# Reshaping a minibinder against a Devosia monooxygenase

The target was an antibiotic biosynthesis monooxygenase from Devosia sp.: MSLEPVTIIARIAPKAGRTSQLREVLVAMVAPTNREAGCVVYNLHEHPGEDGPTYSFYEVWLSQAALDEHMKTAHVQGFIDRLEELVEGEIEIERIRLLNDN

The starting binder had 89 residues: NLLYSEEEVSERIAEVAEDVVEYILERFKEENGSLPKTMVKAIRFINENEDEFIERLMEMLGFEDEEDEKLLRALYKYHVKKVLREKLR

Computed backbone of the complex, before any changes:
Amino acid sequence: MSLEPVTIIARIAPKAGRTSQLREVLVAMVAPTNREAGCVVYNLHEHPGEDGPTYSFYEVWLSQAALDEHMKTAHVQGFIDRLEELVEGEIEIERIRLLNDN
Amino acid sequence: NLLYSEEEVSERIAEVAEDVVEYILERFKEENGSLPKTMVKAIRFINENEDEFIERLMEMLGFEDEEDEKLLRALYKYHVKKVLREKLR
């Protein structure tokens, strides 16, 4: 069992004409994700840009197992089912390491 | 047999969230000698002692029904984590 927390940044760009629908879906994931026992941080950000806003999540999970369980939840699976409809390209995921106390 | 809707339970938890977090932090200090320095430590402590904190929440809210307890267990962490993030900044 891994004892090490997992920190990721997920970046999500909406398909043209789908920004408000994507935003609604992403916002709706915040509360149920924060109810997961393994979720430490789950913050959604809107990033302004020339072609409209894009979005990112900053996430901290207690372990890789906690993140794996998150991916299986109904709220995440519901979003995944709508990726082709709402998201331009693929979700960009970057695993990072927190250098200060956490 | 639920006495409260999900929305009502969520609002009730929010009303006592500061009080239950204060209880959690004092319990952590009691067992560990100091307050938690990180969200990771606080959340692990909550998960390891969930039954105690749910029992405390049930008392604070006047809940007695096992179905209301199930709903409480499903909802409370969001509110508790929100308060903890403010306190541990």
């Amino acid at each position: 069992m891994s004892l090490e927390p997992v920190t990721i940044i997920a970046r999500i760009a909406p398909k043209a004409g789908r920004t408000s629908q994507l935003r609604e879906v992403l916002v709706a994931m915040v509360a149920p994700t924060n109810r997961e026992a393994g979720c430490v941080v789950y913050n959604l950000h809107e990033h302004p840009g020339e072609d409209g806003p894009t979005y990112s999540f900053y996430e901290v999970w207690l372990s890789q197992a906690a993140l794996d369980e998150h991916m299986k939840t109904a709220h995440v699976q519901g979003f995944i089912d709508r990726l082709e409809e709402l998201v331009e390209g693929e979700i960009e995921i970057e695993r990072i390491r927190l250098l200060n106390d956490n | 047999n639920l006495l409260y809707s999900e929305e009502e339970v969520s609002e009730r938890i929010a009303e006592v969230a500061e009080d239950v977090v204060e209880y959690i932090l004092e319990r952590f200090k009691e067992e560990n000698g100091s307050l938690p320095k990180t969200m990771v430590k606080a959340i692990r402590f909550i998960n390891e002692n969930e039954d105690e904190f749910i029992e405390r929440l049930m008392e604070m809210l006047g809940f007695e029904d096992e179905e209301d307890e199930k709903l409480l267990r499903a909802l409370y962490k969001y509110h508790v984590k929100k308060v903890l993030r403010e306190k541990l900044r």

The site combined a target helix carrying Ala31, Asn34 and Arg35, the following loop from Glu36 to Cys39, and a hydrophobic patch of Pro5, Val40 and Leu62. The binder's second helix covered the patch, while its third lay against the target's helix and loop.

All structures and the effects of all changes were predicted by computation, not measured. Each design was built on the best so far, called the template, and compared with it. Below, residues belong to the binder unless assigned to the target.

## Design 1

Valine 40 was changed to lysine and arginine 44 to valine. Val40 had covered the hydrophobic patch, and Arg44 had hydrogen-bonded to the backbone of target Leu3 and Leu62. With both changes introduced, binding was predicted to weaken sharply. No reliable placement of the binder emerged. Putting charge on a greasy surface while removing backbone bonds probably undermined docking.

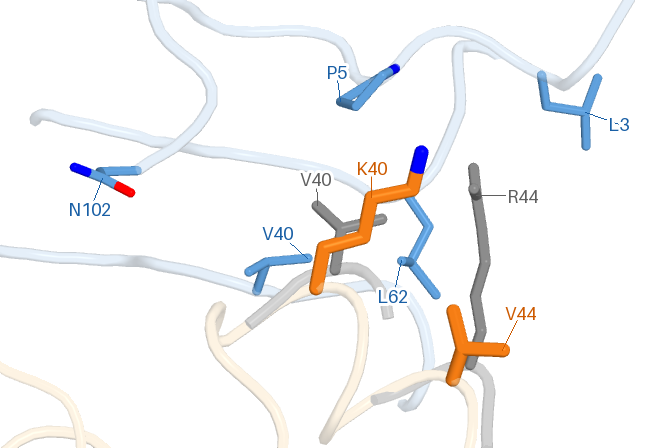
Valine 40 to lysine and arginine 44 to valine (old side chains gray, new orange) near target Leu3, Pro5, Val40 and Leu62 (blue). Only one of the repeated predictions is pictured each time, with dashes for its possible hydrogen bonds; only those that persist from model to model count as bonds in the text.

## Design 2

Tyrosine 78, which rested against target Ala31 and Asn34, was changed to lysine. According to the structural model, this decreased binding. Lys78 found no stable partner, and Leu75, Lys77 and Lys81 lost contacts, suggesting that the ring helped seat the third helix.

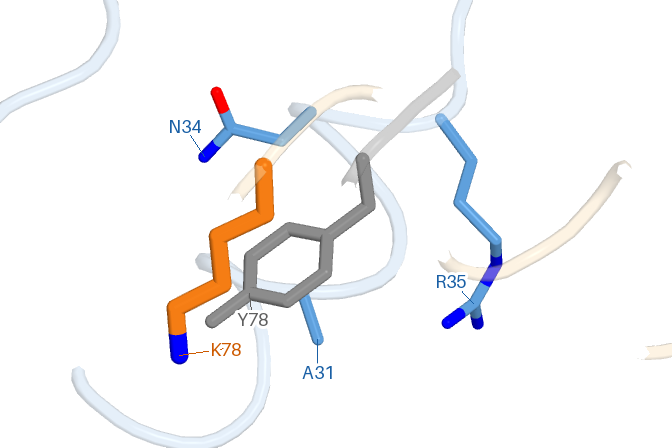
Tyrosine 78 to lysine, with target Ala31, Asn34 and Arg35.

## Design 3

Serine 10, a first-helix residue without lasting target contact, was changed to glutamate. Given this change, the design was expected to surpass the template in binding, and it became the new template. Glu10 formed a salt bridge with target Arg35, apparently supplying the reach and negative charge that serine lacked.

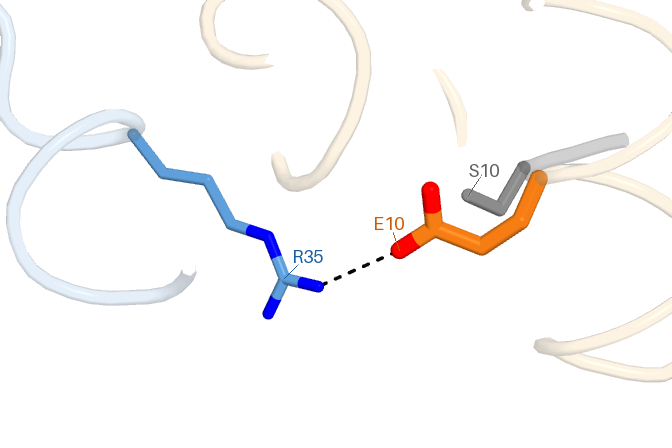
Serine 10 to glutamate, with target Arg35.

## Design 4

Asparagine 1 was changed to aspartate and asparagine 47 to glutamate. Only Asn47 had engaged the target, touching Ala37 and bonding to its backbone. With these changes, predicted binding weakened. Asp1 remained free, while Glu47 kept the touch but lost the bond, perhaps because a carboxylate cannot donate a hydrogen bond as an amide can.

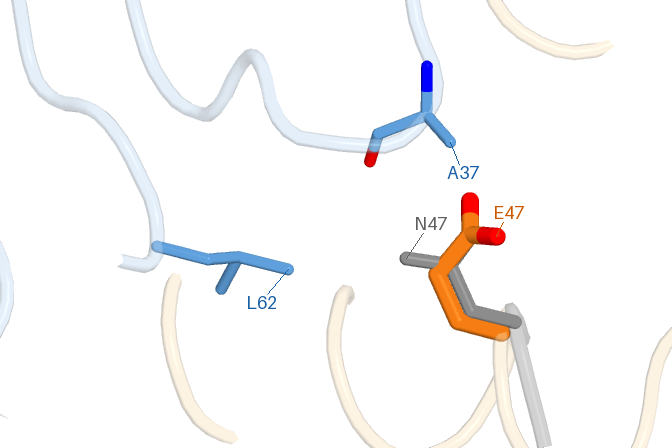
Asparagine 47 to glutamate, with target Ala37 and Leu62.

## Design 5

Alanine 74, which grazed target Arg35, was changed to proline. The model indicated decreased binding. Pro74 grazed the same residue, but Leu75 came away from target Arg35 and Lys77 from target Ala37. Proline lacks a backbone amide hydrogen and may have distorted the helix.

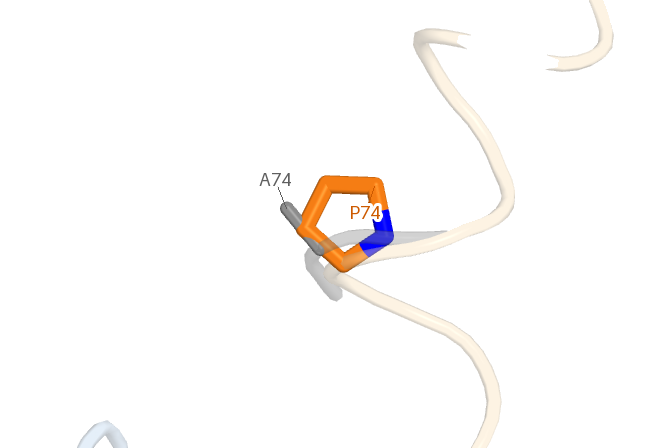
Alanine 74 to proline, with no target residue near enough to show.

## Design 6

Arginine 44 was changed to glutamate and leucine 75 to alanine. Arg44 had bonded to target Leu3 and Leu62, and Leu75 had leaned on target Arg35. The design was expected to fall short of the template in binding. The backbone bonds vanished, and both shorter side chains only skimmed the target. Either loss could have been responsible.

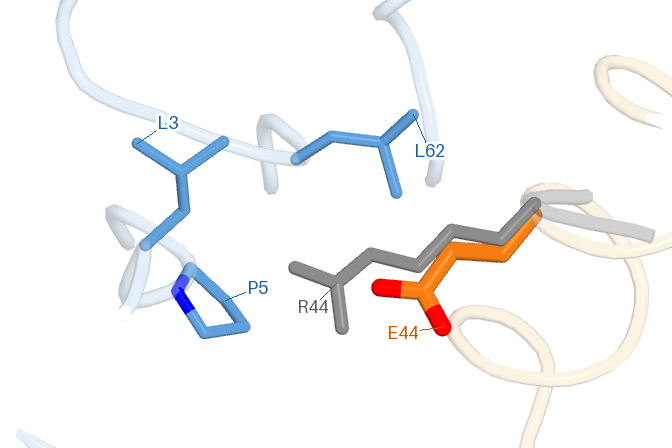
Arginine 44 to glutamate, with target Leu3, Pro5 and Leu62.

## Design 7

Tyrosine 78, lying on target Ala31 and Asn34, was changed to isoleucine. Once this was introduced, binding was predicted to weaken. Ile78 kept both contacts, but Lys77 left target Ala37, and Lys81 and Arg85 lost hydrogen bonds. As with lysine, the ring's shape seemed to be missed, and hydrophobicity alone did not replace it.

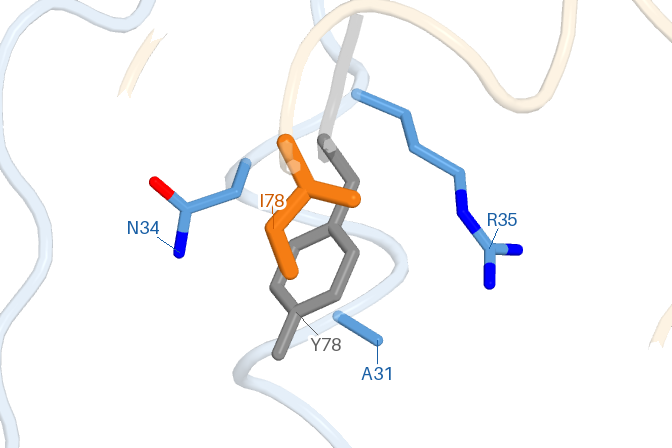
Tyrosine 78 to isoleucine, with target Ala31, Asn34 and Arg35.

## Design 8

Lysine 77, which lay across target Arg35 and Ala37, was changed to arginine. According to the model, this increased binding, and it was carried forward. Arg77 kept the same partners. Lys81 replaced Arg85 in bonding to the side chain of target Asn34, while contacts with target Ala31 and Glu36 lapsed. The broad guanidinium group may have fitted this surface better, although the mixed contacts left the reason uncertain.

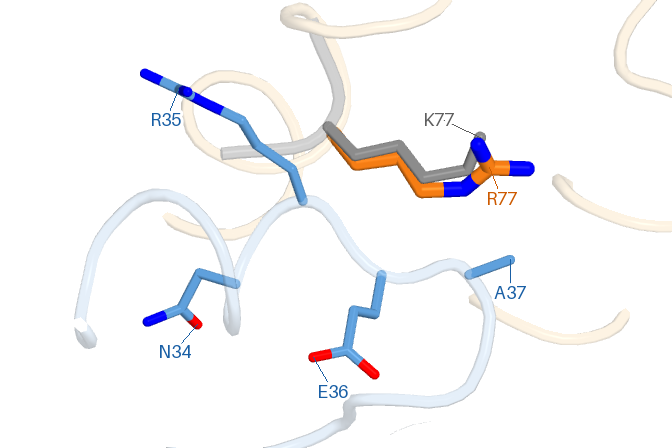
Lysine 77 to arginine, with target Asn34 through Ala37.

## Design 9

Alanine 74 and leucine 75 were both changed to phenylalanine, and arginine 77 to glutamate. All had touched target Arg35, Ala74 only lightly. Given these changes, binding was expected to fall far short of the template's. Both rings met target Arg35, but Glu77 held only target Ala37, and the Glu10 salt bridge broke. The rings may have crowded out that bridge, though losing Arg77 could also have mattered.

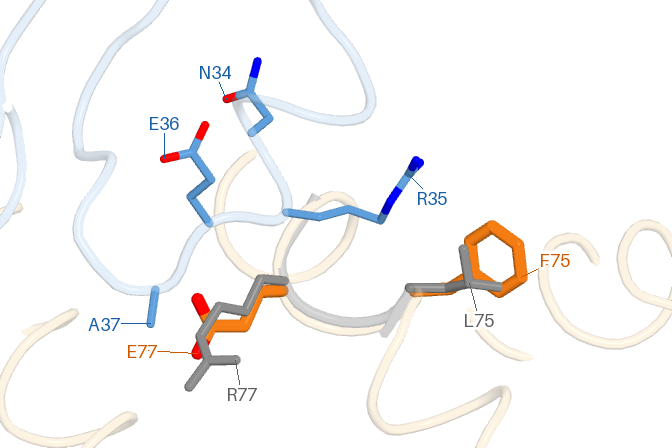
Arginine 77 to glutamate and leucine 75 to phenylalanine, with target Asn34 through Ala37.

## Design 10

Glutamate 10 was changed to glutamine, alanine 74 to leucine and arginine 77 to lysine. All three had bordered target Arg35. With this combination, binding was predicted to weaken greatly. The new side chains made only glancing contacts, and Lys81 and Arg85 lost hydrogen bonds. Neutral glutamine cannot form a salt bridge, so two earlier gains were probably undone together.

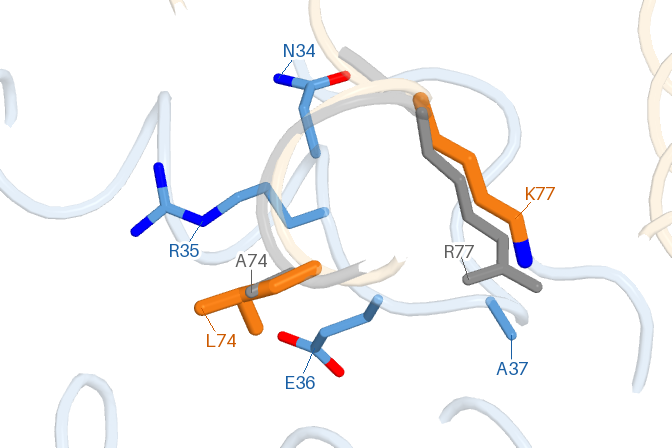
Arginine 77 to lysine and alanine 74 to leucine, with target Asn34 through Ala37.

## Design 11

Arginine 44, bonded to target Leu3 and Leu62, and arginine 77, against target Arg35 and Ala37, were each changed to lysine. In the model, binding decreased. Lys44 still touched target Leu62 but made neither backbone bond, and Lys77 restored the contacts seen before design 8. Positive charge alone seemed insufficient, though the reversal at 77 might have explained the result by itself.

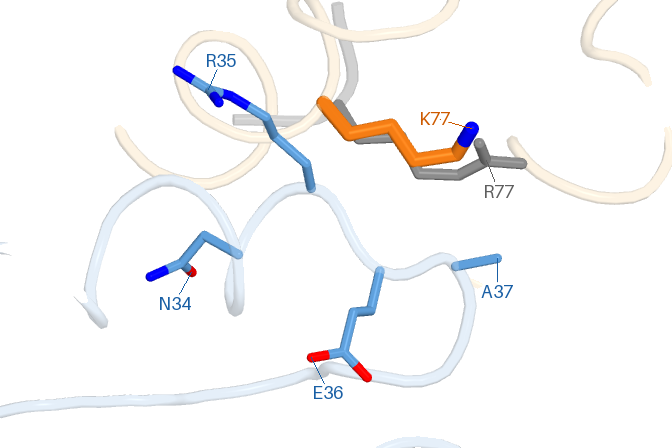
Arginine 77 to lysine, with target Asn34 through Ala37.

## Design 12

Valine 20 was changed to phenylalanine and lysine 82 to leucine. Neither had consistently touched the target. The design was expected to bind better than the template, and both changes were kept. Neither new residue engaged the target, but Tyr78 regained target Ala31. The more hydrophobic pair may have steadied the binder's fold, something the interface contacts could not establish.

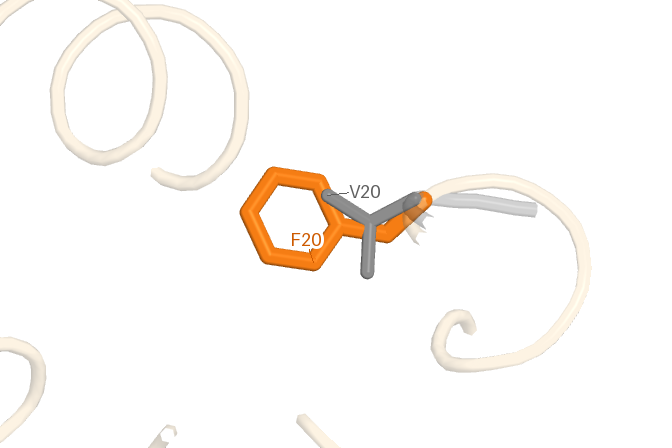
Valine 20 to phenylalanine, with no target residue near enough to show.

## Design 13

Lysine 81, hydrogen-bonded to target Asn34 and Cys39, was changed to arginine. With arginine introduced, predicted binding weakened. Yet Arg81 bonded to the backbone of target Asn34, Glu36, Ala37 and Cys39. The contacts did not explain the decline, a reminder that extra hydrogen bonds need not improve a design.

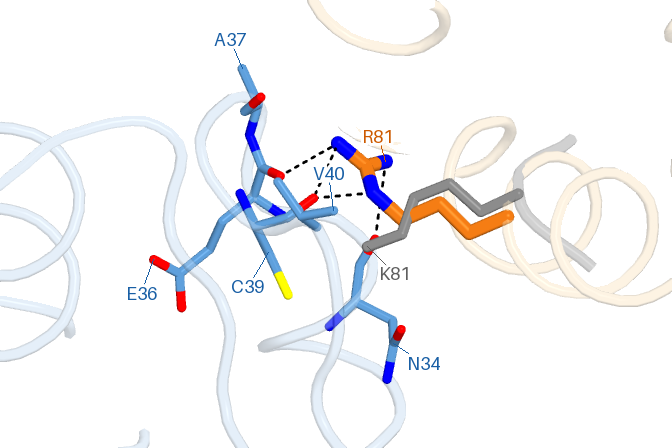
Lysine 81 to arginine, with target Asn34, Glu36, Ala37 and Cys39.

## Design 14

Methionine 39, which brushed target Val40, was changed to asparagine. According to the model, binding was essentially unaffected, and the template stayed. Asn39 only brushed target Val40 and Asn102, as might be expected at a tolerant edge position.

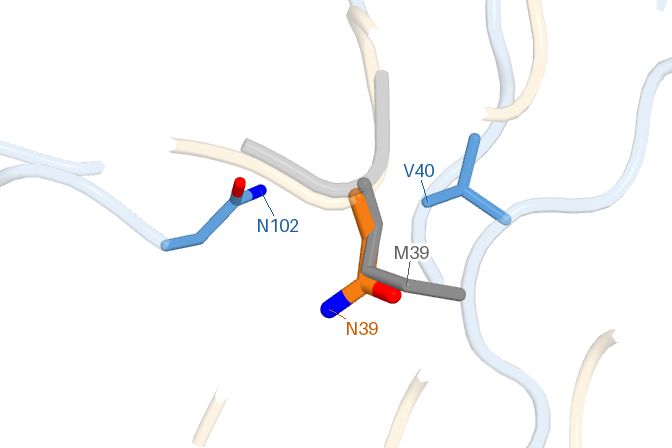
Methionine 39 to asparagine, with target Val40 and Asn102.

## Design 15

Leucine 75 was changed to alanine and arginine 77 to lysine. Both had pressed against target Arg35. Given this pair, the design was expected to bind far less well than the template. Ala75 scarcely reached that arginine, Lys77 retained only target Ala37, and Ile43 left target Val40. Trimming both supports probably loosened the wider interface.

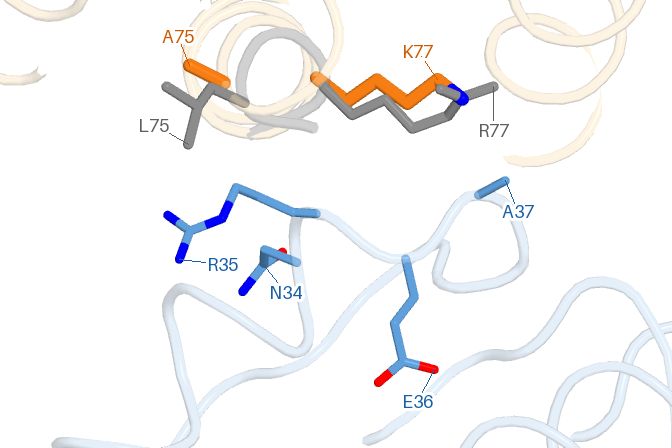
Arginine 77 to lysine and leucine 75 to alanine, with target Asn34 through Ala37.

## Design 16

Arginine 77, against target Arg35 and Ala37, was changed to alanine, and tyrosine 78, against target Ala31 and Asn34, to phenylalanine. With both introduced, binding was predicted to weaken. Phe78 kept the ring's contacts and added target Val30, but Ala77 hardly reached the target and Ile43 lost target Leu62. Truncating Arg77 seemed the likelier cause, although neither change was tested alone.

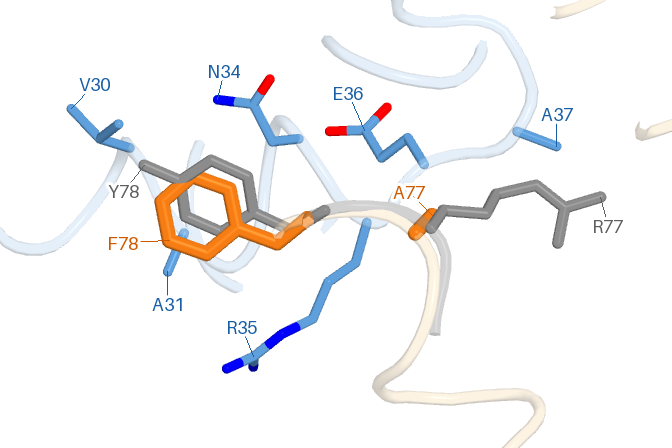
Tyrosine 78 to phenylalanine and arginine 77 to alanine, with target Val30, Ala31 and Asn34 through Ala37.

## Design 17

Isoleucine 43 was changed to valine, alanine 74 to lysine and leucine 75 to valine. Ile43 had sat on target Val40 and Leu62, and the others beside target Arg35. The model indicated increased binding, so all three entered the template. Each kept its predecessor's contacts. Arg44 lost its bond to target Leu62, but Glu6 gained a salt bridge with target Arg35. The changes may jointly have let the helices settle so that Glu6 came within reach.

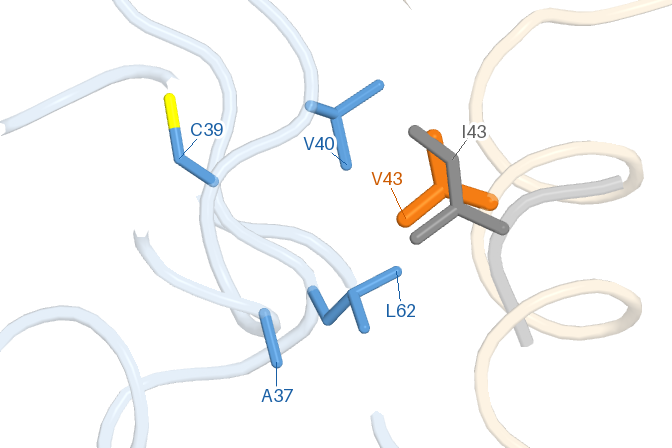
Isoleucine 43 to valine, with target Ala37, Cys39, Val40 and Leu62.

## Design 18

Asparagine 47, bonded to the backbone of target Ala37, was changed to valine. The design was expected to fall short of the template in binding. Val47 still touched that alanine but could not hydrogen-bond to it. Bonds gained by Arg44 and Arg77, and a bond exchanged by Lys81, apparently did not compensate. As in design 4, the amide seemed important.

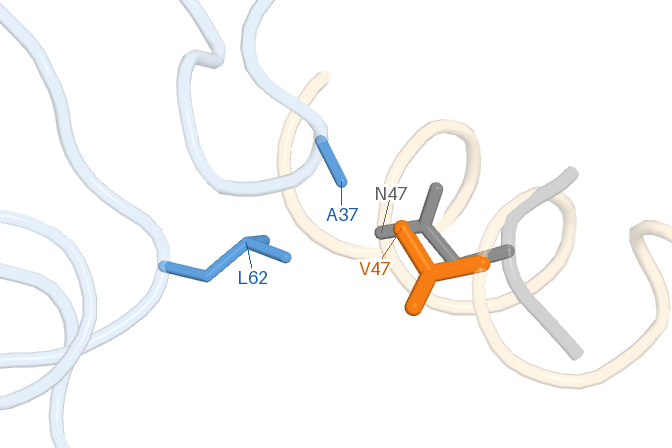
Asparagine 47 to valine, with target Ala37 and Leu62.

## Design 19

Glutamate 6 was changed to alanine, methionine 39 to leucine and arginine 44 to leucine. Glu6 had paired with target Arg35, Met39 had grazed target Val40, and Arg44 had held target Leu3 and Leu62. With these changes, predicted binding weakened sharply. Ala6 lost the bridge, Leu39 remained peripheral, and Leu44 met target Pro5. The binder shifted, gaining contacts with target Asn102 while Val40, Val43 and Asn47 lost some of theirs. Removing two polar anchors probably let it slide.

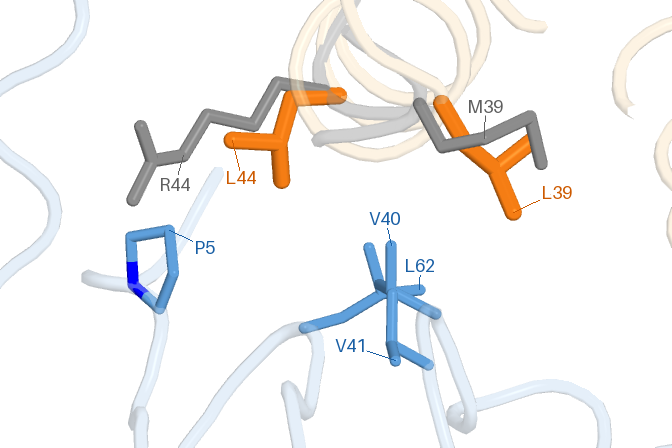
Arginine 44 to leucine and methionine 39 to leucine, with the old binder overlaid on the new pose beside target Pro5, Val40, Val41 and Leu62.

## The final design

Design 17 was the best overall, with predicted binding far better than the start's: NLLYSEEEVEERIAEVAEDFVEYILERFKEENGSLPKTMVKAVRFINENEDEFIERLMEMLGFEDEEDEKLLRKVYRYHVKLVLREKLR

It carried Glu10, Phe20, Val43, Lys74, Val75, Arg77 and Leu82, and its interface was modelled with confidence.

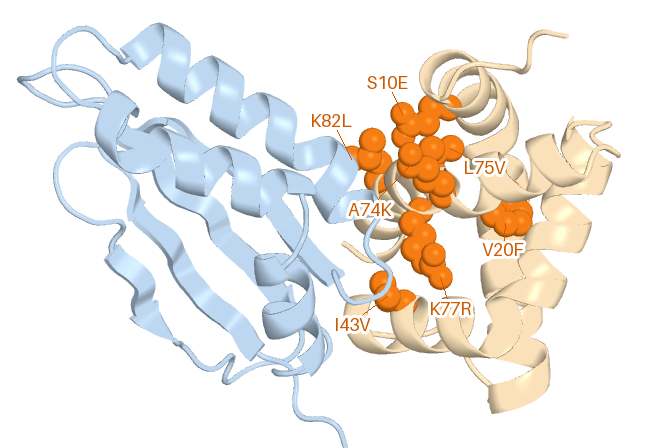
The final complex, with the target pale blue, the binder pale orange and side chains differing from the start as orange spheres.

## What this target wants

The predictions favored surrounding target Arg35 with salt bridges from Glu6 and Glu10 and packing from Arg77 and a medium-sized aliphatic residue at 75. They preferred an aromatic ring at 78 against the target helix, and lysine over arginine at 81 for the adjoining backbone. On the second helix, they favored compact hydrophobic residues at 40 and 43 over the target's patch, with Arg44 and Asn47 bonding to nearby target backbone.

They disfavored proline at 74, lysine or isoleucine at 78, and loss of the amide at 47. Every design replacing Arg44 or Arg77, or placing lysine at 40 or alanine or phenylalanine at 75, also fared worse, although those changes always came with others.